An antibody Fv against a Cyclobacteriaceae antitoxin domain

The surface this antibody covers lies mainly in the C-terminal portion of its target, where helices and adjoining loops present hydrophobic, polar and charged side chains. The target is an antitoxin Xre/MbcA/ParS-like toxin-binding domain-containing protein from Cyclobacteriaceae. Every structure and binding outcome described here is computed, and none is measured.

Target sequence: MKNYSEKFETLTKDKFQNIMEEPMDIYLVANQGLAASFLSKFKEAFSLGLSQIAAILSSSEPTLYRRIKENKSLPKQEAIKLLEATDMFFHGEEVIGSKENFFKWMELPNTALGGLTPMEVISYPEGISKVRDLLHRIEYGVYS

Starting design: VH: DVQLQESGPSLVKPSQTLSLTCSVTGDSITSKYWSWIRKFPGNRLEYMGYVANDGGTGYNPSLKSRISITRDTSKNQYYLDLNSVTTEDTATYYCANQPFDYWGQGTLVTVSA VL: DIVLTQSPATLSVTPGNSVSLSCRASQSVYQLLHWYQQKSHESPRLLIKAVFILQSGIPSRFSGSGSGTDFTLSINSVETEDFGMYFCQQVNSQPLTFGGGTKLEIK

Predicted complex (target, then binder):
Amino acid sequence: MKNYSEKFETLTKDKFQNIMEEPMDIYLVANQGLAASFLSKFKEAFSLGLSQIAAILSSSEPTLYRRIKENKSLPKQEAIKLLEATDMFFHGEEVIGSKENFFKWMELPNTALGGLTPMEVISYPEGISKVRDLLHRIEYGVYS
Amino acid sequence: DVQLQESGPSLVKPSQTLSLTCSVTGDSITSKYWSWIRKFPGNRLEYMGYVANDGGTGYNPSLKSRISITRDTSKNQYYLDLNSVTTEDTATYYCANQPFDYWGQGTLVTVSA
Amino acid sequence: DIVLTQSPATLSVTPGNSVSLSCRASQSVYQLLHWYQQKSHESPRLLIKAVFILQSGIPSRFSGSGSGTDFTLSINSVETEDFGMYFCQQVNSQPLTFGGGTKLEIK
Repeated sequence: MKNYSEKFETLTKDKFQNIMEEPMDIYLVANQGLAASFLSKFKEAFSLGLSQIAAILSSSEPTLYRRIKENKSLPKQEAIKLLEATDMFFHGEEVIGSKENFFKWMELPNTALGGLTPMEVISYPEGISKVRDLLHRIEYGVYS
Repeated sequence: DVQLQESGPSLVKPSQTLSLTCSVTGDSITSKYWSWIRKFPGNRLEYMGYVANDGGTGYNPSLKSRISITRDTSKNQYYLDLNSVTTEDTATYYCANQPFDYWGQGTLVTVSA
Repeated sequence: DIVLTQSPATLSVTPGNSVSLSCRASQSVYQLLHWYQQKSHESPRLLIKAVFILQSGIPSRFSGSGSGTDFTLSINSVETEDFGMYFCQQVNSQPLTFGGGTKLEIK
């Protein structure tokens, strides 16, 4: 996993220095507790609708709205997936060249994904991993 | 901003080793994959190989017995060695990152007696 | 190795006209195909990533289409600065390969 600690800290206004250097760092952050206010920061940073975020997390808009209002720690599974999505989005922005171009690409049907868009795929099990693999092929042009 | 610059000899004799350096500024060579590409007379481009962010390498099978790509992380440079060259290795040699959005200026290497 | 066949080899055009350049792959490369421009005495310049993604600083008159084995680079209303070589490149399988190029020249 590429280290995006500085971008992540800018997004969250929290200190995540050295926490996001290893794949296990996501699990450590989720286990310590990720405040539900991160949902609002994620939504703003990536210009996503709450319904899209609900799909990514296998949740619902009412549930996410309540979590934001109460501002407690997110359930561990939701926190992990949200952090994995954030990490993948930072990687995708770098690979594609800009945030704007990355999200255009995320909305395009992709034959390597069976005709689904990357945005659709990330709501499925293992979907973030599949999109990360596709970005790797675009970036490096190597067999995994 | 990332910049790449090739350096090395412009003339190499047949059977010798062609050795080139790519100097990288604006990024660490441990953060990306870095490659060598060459362009023959007649405008044919050939991907030669890469060195990965972890130092692993992959080479075009057409060159595998002759090519070596190495790096020096302290100098932020990576290198091409092509052994046993012939006049058919005359080309312009480029260094580039992957995914190929930054390229060096290229250096013409002529293999001639 | 995946062979990319570009056609035509040379395309003569009067500025202001539109053109399409073809790249055909010997097997599916999905959407893992890039387009480059190379002018005389310059390095290749990445125009389009992954068939569709126009790179920053590239004029909107350039666009890409296709998937699988058949790909097209389109230039709407060619300008004098557009003349030069155009290459496609597949990044689906190692070794990465380039097409033979299309020379775009003034008629």

Numbering runs sequentially along each chain, without an antibody numbering scheme. Binder residues are marked VH or VL, and unmarked residues belong to the target. The starting design is our initial lead.

Problem: VL S93, in CDR-L3, only grazes G141. What does VL S93->W do?

Solution: The mutant ties with the current lead in silico and is set aside. Tryptophan also just grazes G141, so its bulk apparently finds little to rest against.

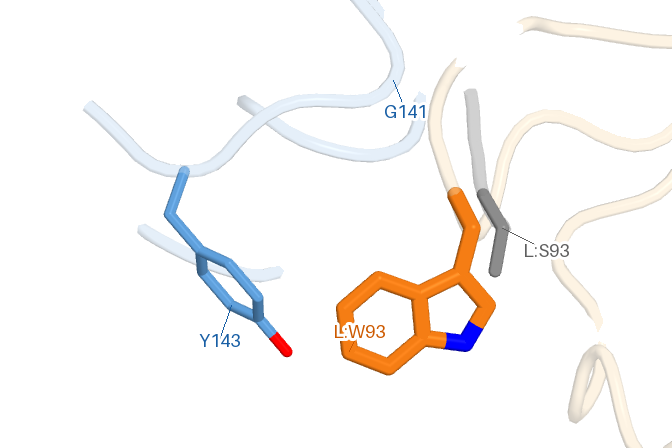
VL S93->W near G141 and Y143, with the old side chain gray, the new one orange and target residues blue. In every panel, a dashed line is a polar contact in that particular model; the text counts only contacts that most of the models share.

Problem: In CDR-H1, VH I29 and VH T30 have no lasting target contact, while VH K32 forms a salt bridge with E94. In CDR-L1, VL Q31 lies against N110 and hydrogen-bonds to it and to the P109 backbone. What follows from VH I29->S, VH T30->R, VH K32->R and VL Q31->E together?

Solution: This mutant outperforms the starting design in silico and becomes the current lead. VH S29 meets M1, VH R30 lies against E94, and VH R32 trades the salt bridge for packing and a hydrogen bond with H91. VL E31 rests on N110 and T111, bonding to the side chain and backbone of T111. Long arginines plausibly reach the helix well, and a carboxylate suits the loop's donors, but no single change can claim the gain.

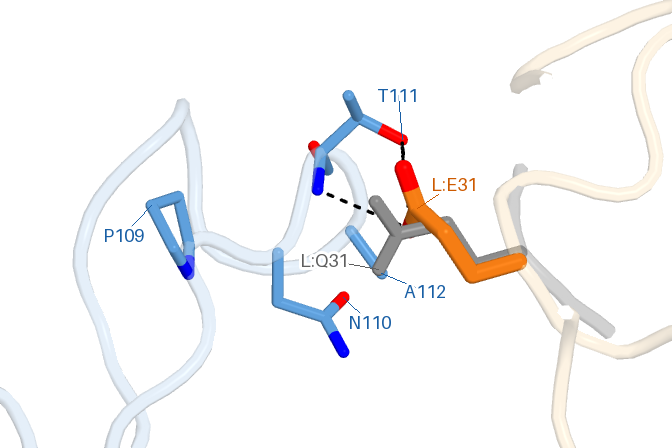
VL Q31->E beside P109, N110, T111 and A112.

Problem: VH Q98, in CDR-H3, hydrogen-bonds to the E139 backbone and leans on Y140. How does VH Q98->A fare?

Solution: Computed performance is about the same, and we keep glutamine. Alanine merely brushes E139, which suggests that the lost contacts contribute little.

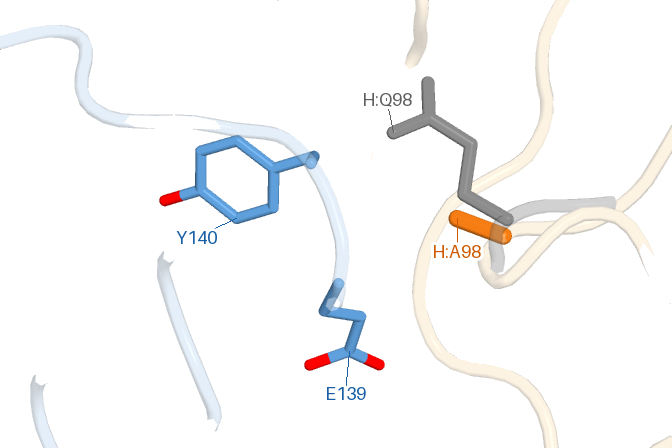
VH Q98->A near E139 and Y140.

Problem: VH R32 engages H91, and VL Y30 covers T111, A112 and R137. The framework residue VL K49 bonds to the backbones of V95 and I96, while VL I53 in CDR-L2 rests on N101, K104 and W105. What about VH R32->L, VL Y30->D, VL K49->H and VL I53->S?

Solution: The combination underperforms in silico and is dropped. The binder shifts, bringing VH L32 onto Y140 and VL D30 into hydrogen bonds with T111. VL H49 keeps the backbone bonds, and VL S53 bonds to the I96 backbone. The new polar contacts may not repay the packing lost around H91 and W105.

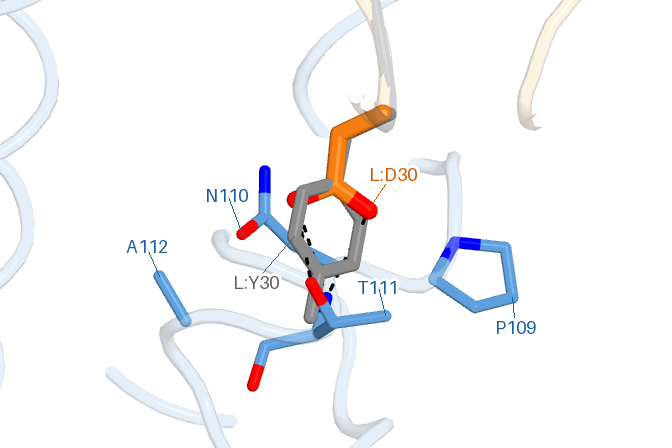
VL Y30->D by target residues P109 to A112, with the earlier binder superimposed on the new pose.

Problem: VL Y30 and VL K49 make the contacts just described. VL Q55 skims I96 and N101, and VL S93 skims G141. What happens with VL Y30->I, VL K49->V, VL Q55->P and VL S93->I?

Solution: In silico, the mutant underperforms, so the current lead stays. VL I30 packs only against T111, and the other new residues hardly reach the target. Valine has no side-chain donor for the V95 and I96 carbonyls, a plausible cost, though the other changes may share the blame.

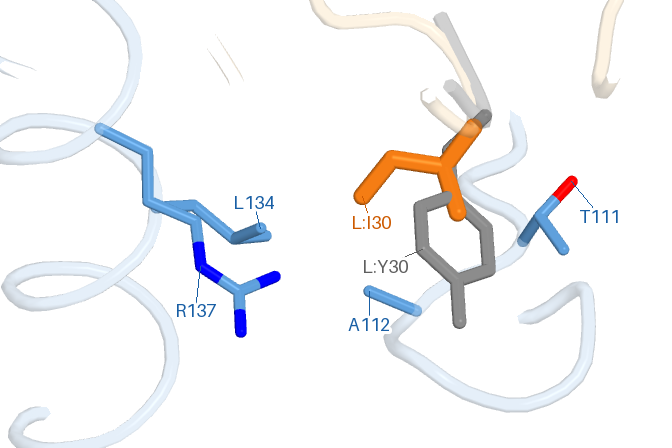
VL Y30->I with T111, A112, L134 and R137.

Problem: VH R32 holds H91, and VH Y33 lies across E139 and Y140. VH N53 is at the fringe of M1, and VL L96 at the fringe of Y140 and G141. What do VH R32->F, VH Y33->E, VH N53->S and VL L96->N produce?

Solution: This mutant underperforms by a wide margin in silico and is discarded. No reliable binding arrangement emerges, so there are no new contacts to read. Replacing an aromatic ring with a negative charge beside E139 is one possible cause.

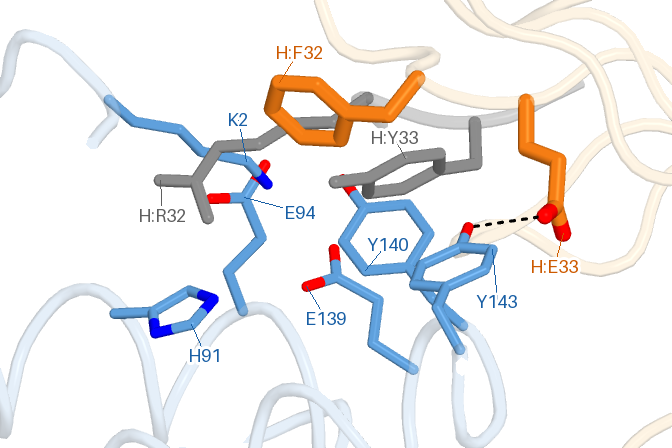
VH R32->F and VH Y33->E, with target residues including H91, E94, E139 and Y140.

Problem: VL I53 sits against N101, K104 and W105. What is the effect of VL I53->M?

Solution: The predictions put the two level, and isoleucine stays. Methionine contacts I96, N101 and W105, while several hydrogen bonds elsewhere rearrange. Either hydrophobic side chain seems able to cover this patch.

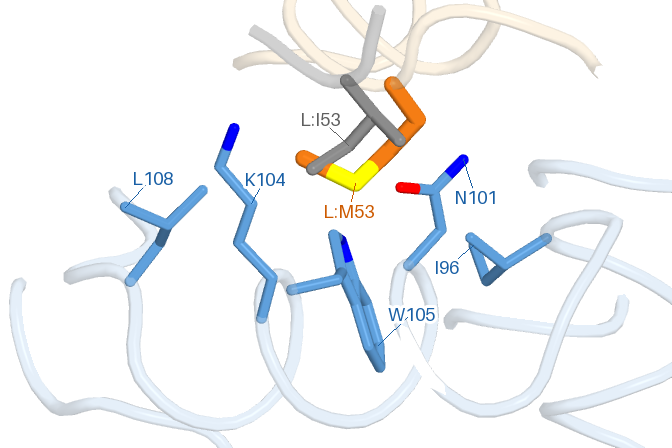
VL I53->M among I96, N101, K104, W105 and L108.

Problem: VL Y30 spreads over T111, A112 and R137. How does VL Y30->H compare?

Solution: It matches the current lead in silico without displacing it. Histidine keeps the A112 contact and hydrogen-bonds to T111, perhaps offsetting the loss of R137.

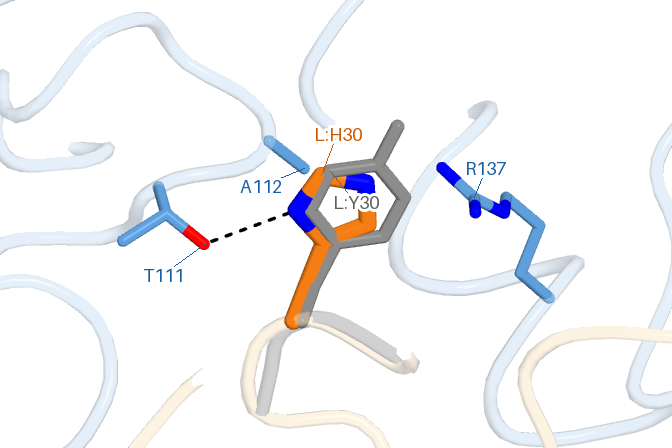
VL Y30->H beside T111, A112 and R137.

Problem: VH R32 bonds to H91, and VH P99 in CDR-H3 rests on V95. VL E31 bonds to T111, and VL L32 nestles against L134, R137 and I138. Where do VH R32->K, VH P99->L, VL E31->Q and VL L32->A take us?

Solution: The mutant badly underperforms in silico and is not kept. The model cannot place it with confidence. VH K32 and VL Q31 both worked within the starting design's predicted interface, so suspicion falls more on losing the proline and leucine.

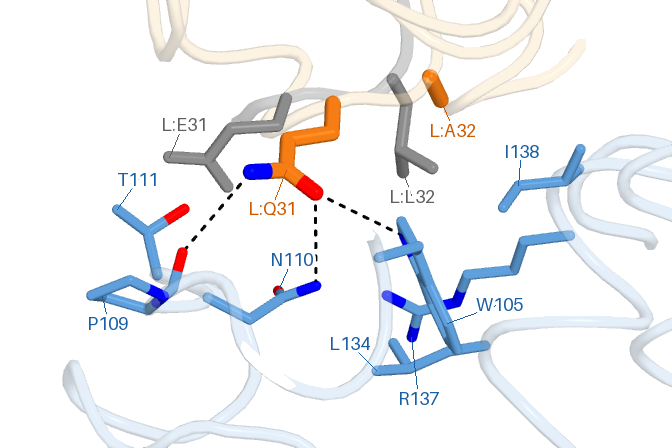
VL E31->Q and VL L32->A, with target residues including N110, T111, L134, R137 and I138.

Problem: VH G56, in CDR-H2, makes no sustained target contact, while VH P99, VL E31 and VL L32 sit as before. What comes of VH G56->D, VH P99->N, VL E31->Q and VL L32->A?

Solution: Again the mutant underperforms severely in silico, has no dependable placement and is dropped. Here VH R32 is intact, so keeping it is not enough. The effects of the shared VL changes and of proline loss remain entangled.

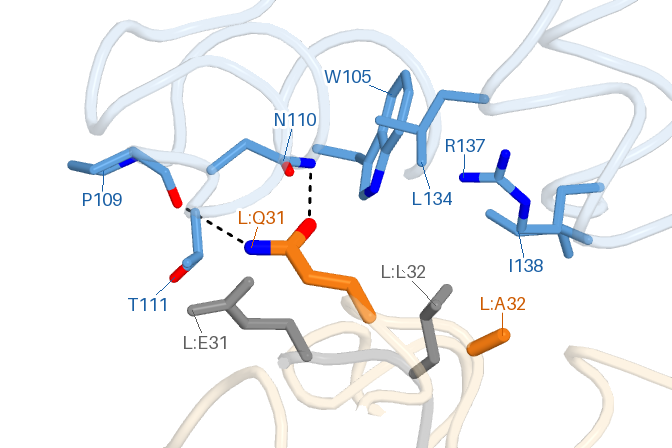
VL E31->Q and VL L32->A in this mutant, near N110, T111, L134, R137 and I138.

Problem: VL E31 lies along N110 and T111 and hydrogen-bonds to the latter. What does VL E31->D do?

Solution: The computed result is essentially unchanged, and glutamate is retained. Aspartate packs less but preserves the side-chain and backbone bonds to T111, suggesting that the carboxylate matters more than its reach.

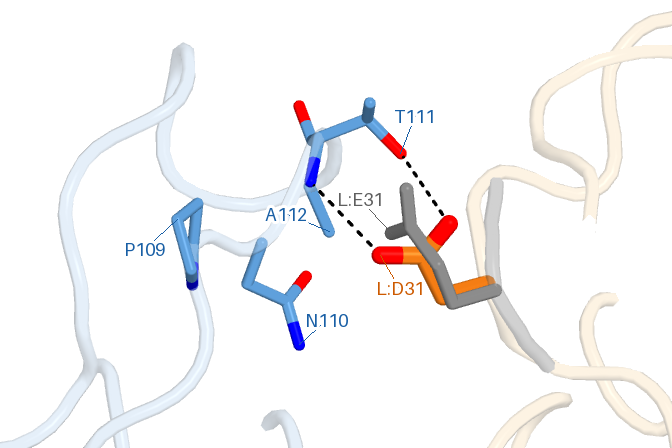
VL E31->D next to P109, N110, T111 and A112.

Problem: VL S93 still only skirts G141. What about VL S93->K?

Solution: Lysine outperforms serine in silico, giving a new current lead. It reaches S144, and VH Y50 gains contact with Y143. A long, flexible side chain may reach the target's tail where a rigid tryptophan does not.

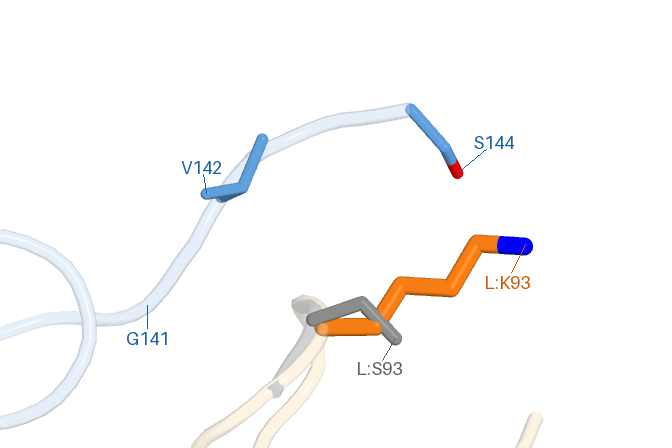
VL S93->K near G141, V142 and S144.

Problem: In the current lead, VH P99 sits against V95 and E139. What follows from VH P99->A?

Solution: The mutant underperforms dramatically in silico, so proline stays. Alanine scarcely meets E139 and leaves V95. VH Q98 switches from the E139 backbone to its side chain, and VH Y33 loses E139. The proline ring probably supplies both packing and loop shape, which may also help explain the earlier mutants that lacked it.

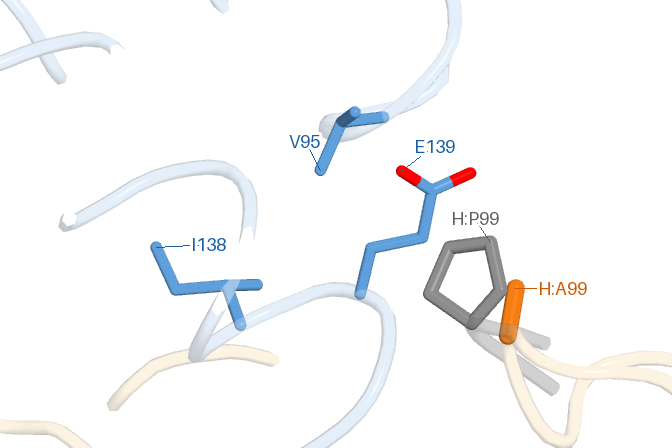
VH P99->A with V95, I138 and E139.

Problem: VL L54, in CDR-L2, hydrogen-bonds to N101 through its own backbone. How does VL L54->V fare?

Solution: The designs are on a par in silico, and we keep leucine. The bond persists, as expected for a contact that needs no particular side chain.

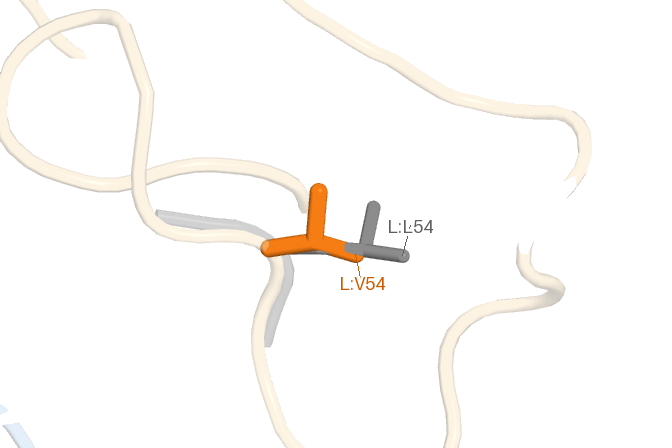
VL L54->V, with no target residue near enough to be drawn.

Problem: VL V91, in CDR-L3, lies just within reach of R137, I138 and G141. What happens with VL V91->T?

Solution: The mutant outperforms the current lead in silico and replaces it. Threonine hydrogen-bonds to the R137 backbone and presses against I138. VL H34 also meets I138, although VH Y50 leaves Y143. Threonine is shaped much like valine, so the likely benefit is a hydroxyl that satisfies a carbonyl near the helix end.

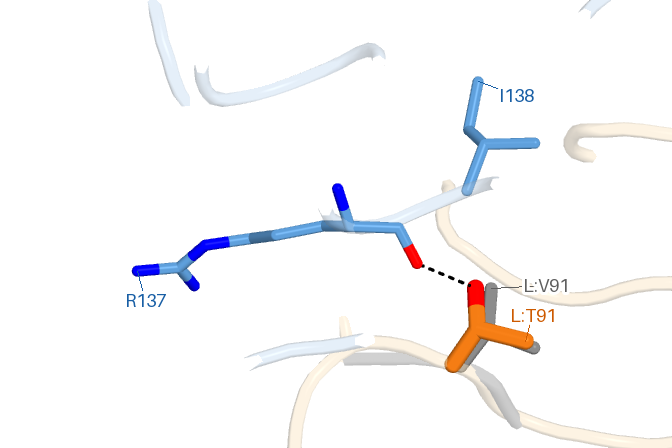
VL V91->T beside R137 and I138.

Problem: VL L32 rests on R137 and I138. What is the effect of VL L32->V?

Solution: It draws level in silico and is not adopted. Valine keeps both contacts. VL K49 gains contact with I138 as VH-independent packing there rearranges, with VL H34 losing it, and VL T91 adds bonds to the I138 and G141 backbones. A somewhat smaller branched hydrophobe appears sufficient.

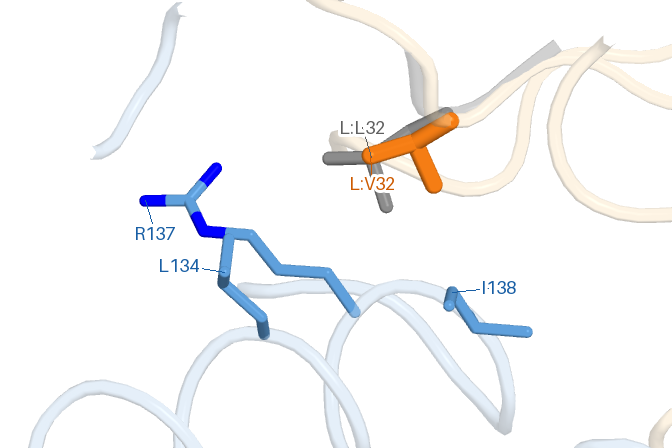
VL L32->V with L134, R137 and I138.

The best design overall carries VH I29->S, VH T30->R, VH K32->R, VL Q31->E, VL V91->T and VL S93->K. It far outperforms the starting design in silico, and its interface is predicted with confidence.

Final design: VH: DVQLQESGPSLVKPSQTLSLTCSVTGDSSRSRYWSWIRKFPGNRLEYMGYVANDGGTGYNPSLKSRISITRDTSKNQYYLDLNSVTTEDTATYYCANQPFDYWGQGTLVTVSA VL: DIVLTQSPATLSVTPGNSVSLSCRASQSVYELLHWYQQKSHESPRLLIKAVFILQSGIPSRFSGSGSGTDFTLSINSVETEDFGMYFCQQTNKQPLTFGGGTKLEIK

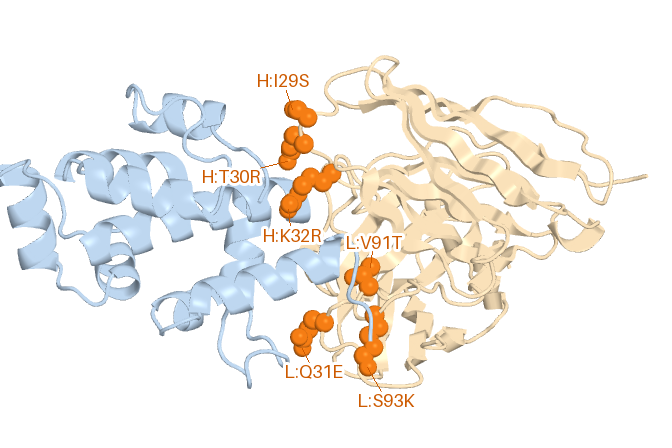
The whole final complex, with the target pale blue, the binder pale orange and side chains that differ from the start shown as orange spheres.

What, then, does this target want? Around R137 to Y140, the predictions favor close packing from proline at VH 99 and a branched hydrophobe at VL 32, with a threonine hydroxyl at VL 91 for the R137 backbone. VH Y33 covers E139 and Y140, while VL N92 and VL Q94 bond to R137 and the tail backbone. Lysine is favored at VL 93, although its S144 contact is not evident in the final model.

Elsewhere, the favored designs offer T111 a carboxylate at VL 31 and A112 a ring at VL 30. They give the V95 and I96 backbones a donor at VL 49, and W105 a hydrophobe at VL 53. Arginines at VH 30 and VH 32 meet E94 and H91, though their benefit is seen only in combination with other changes.

The clearest predicted liability is replacing VH P99. With less certainty, since these changes come only in groups, the predictions also discourage an acid at VH 33, alanine at VL 32, valine at VL 49 and serine at VL 53.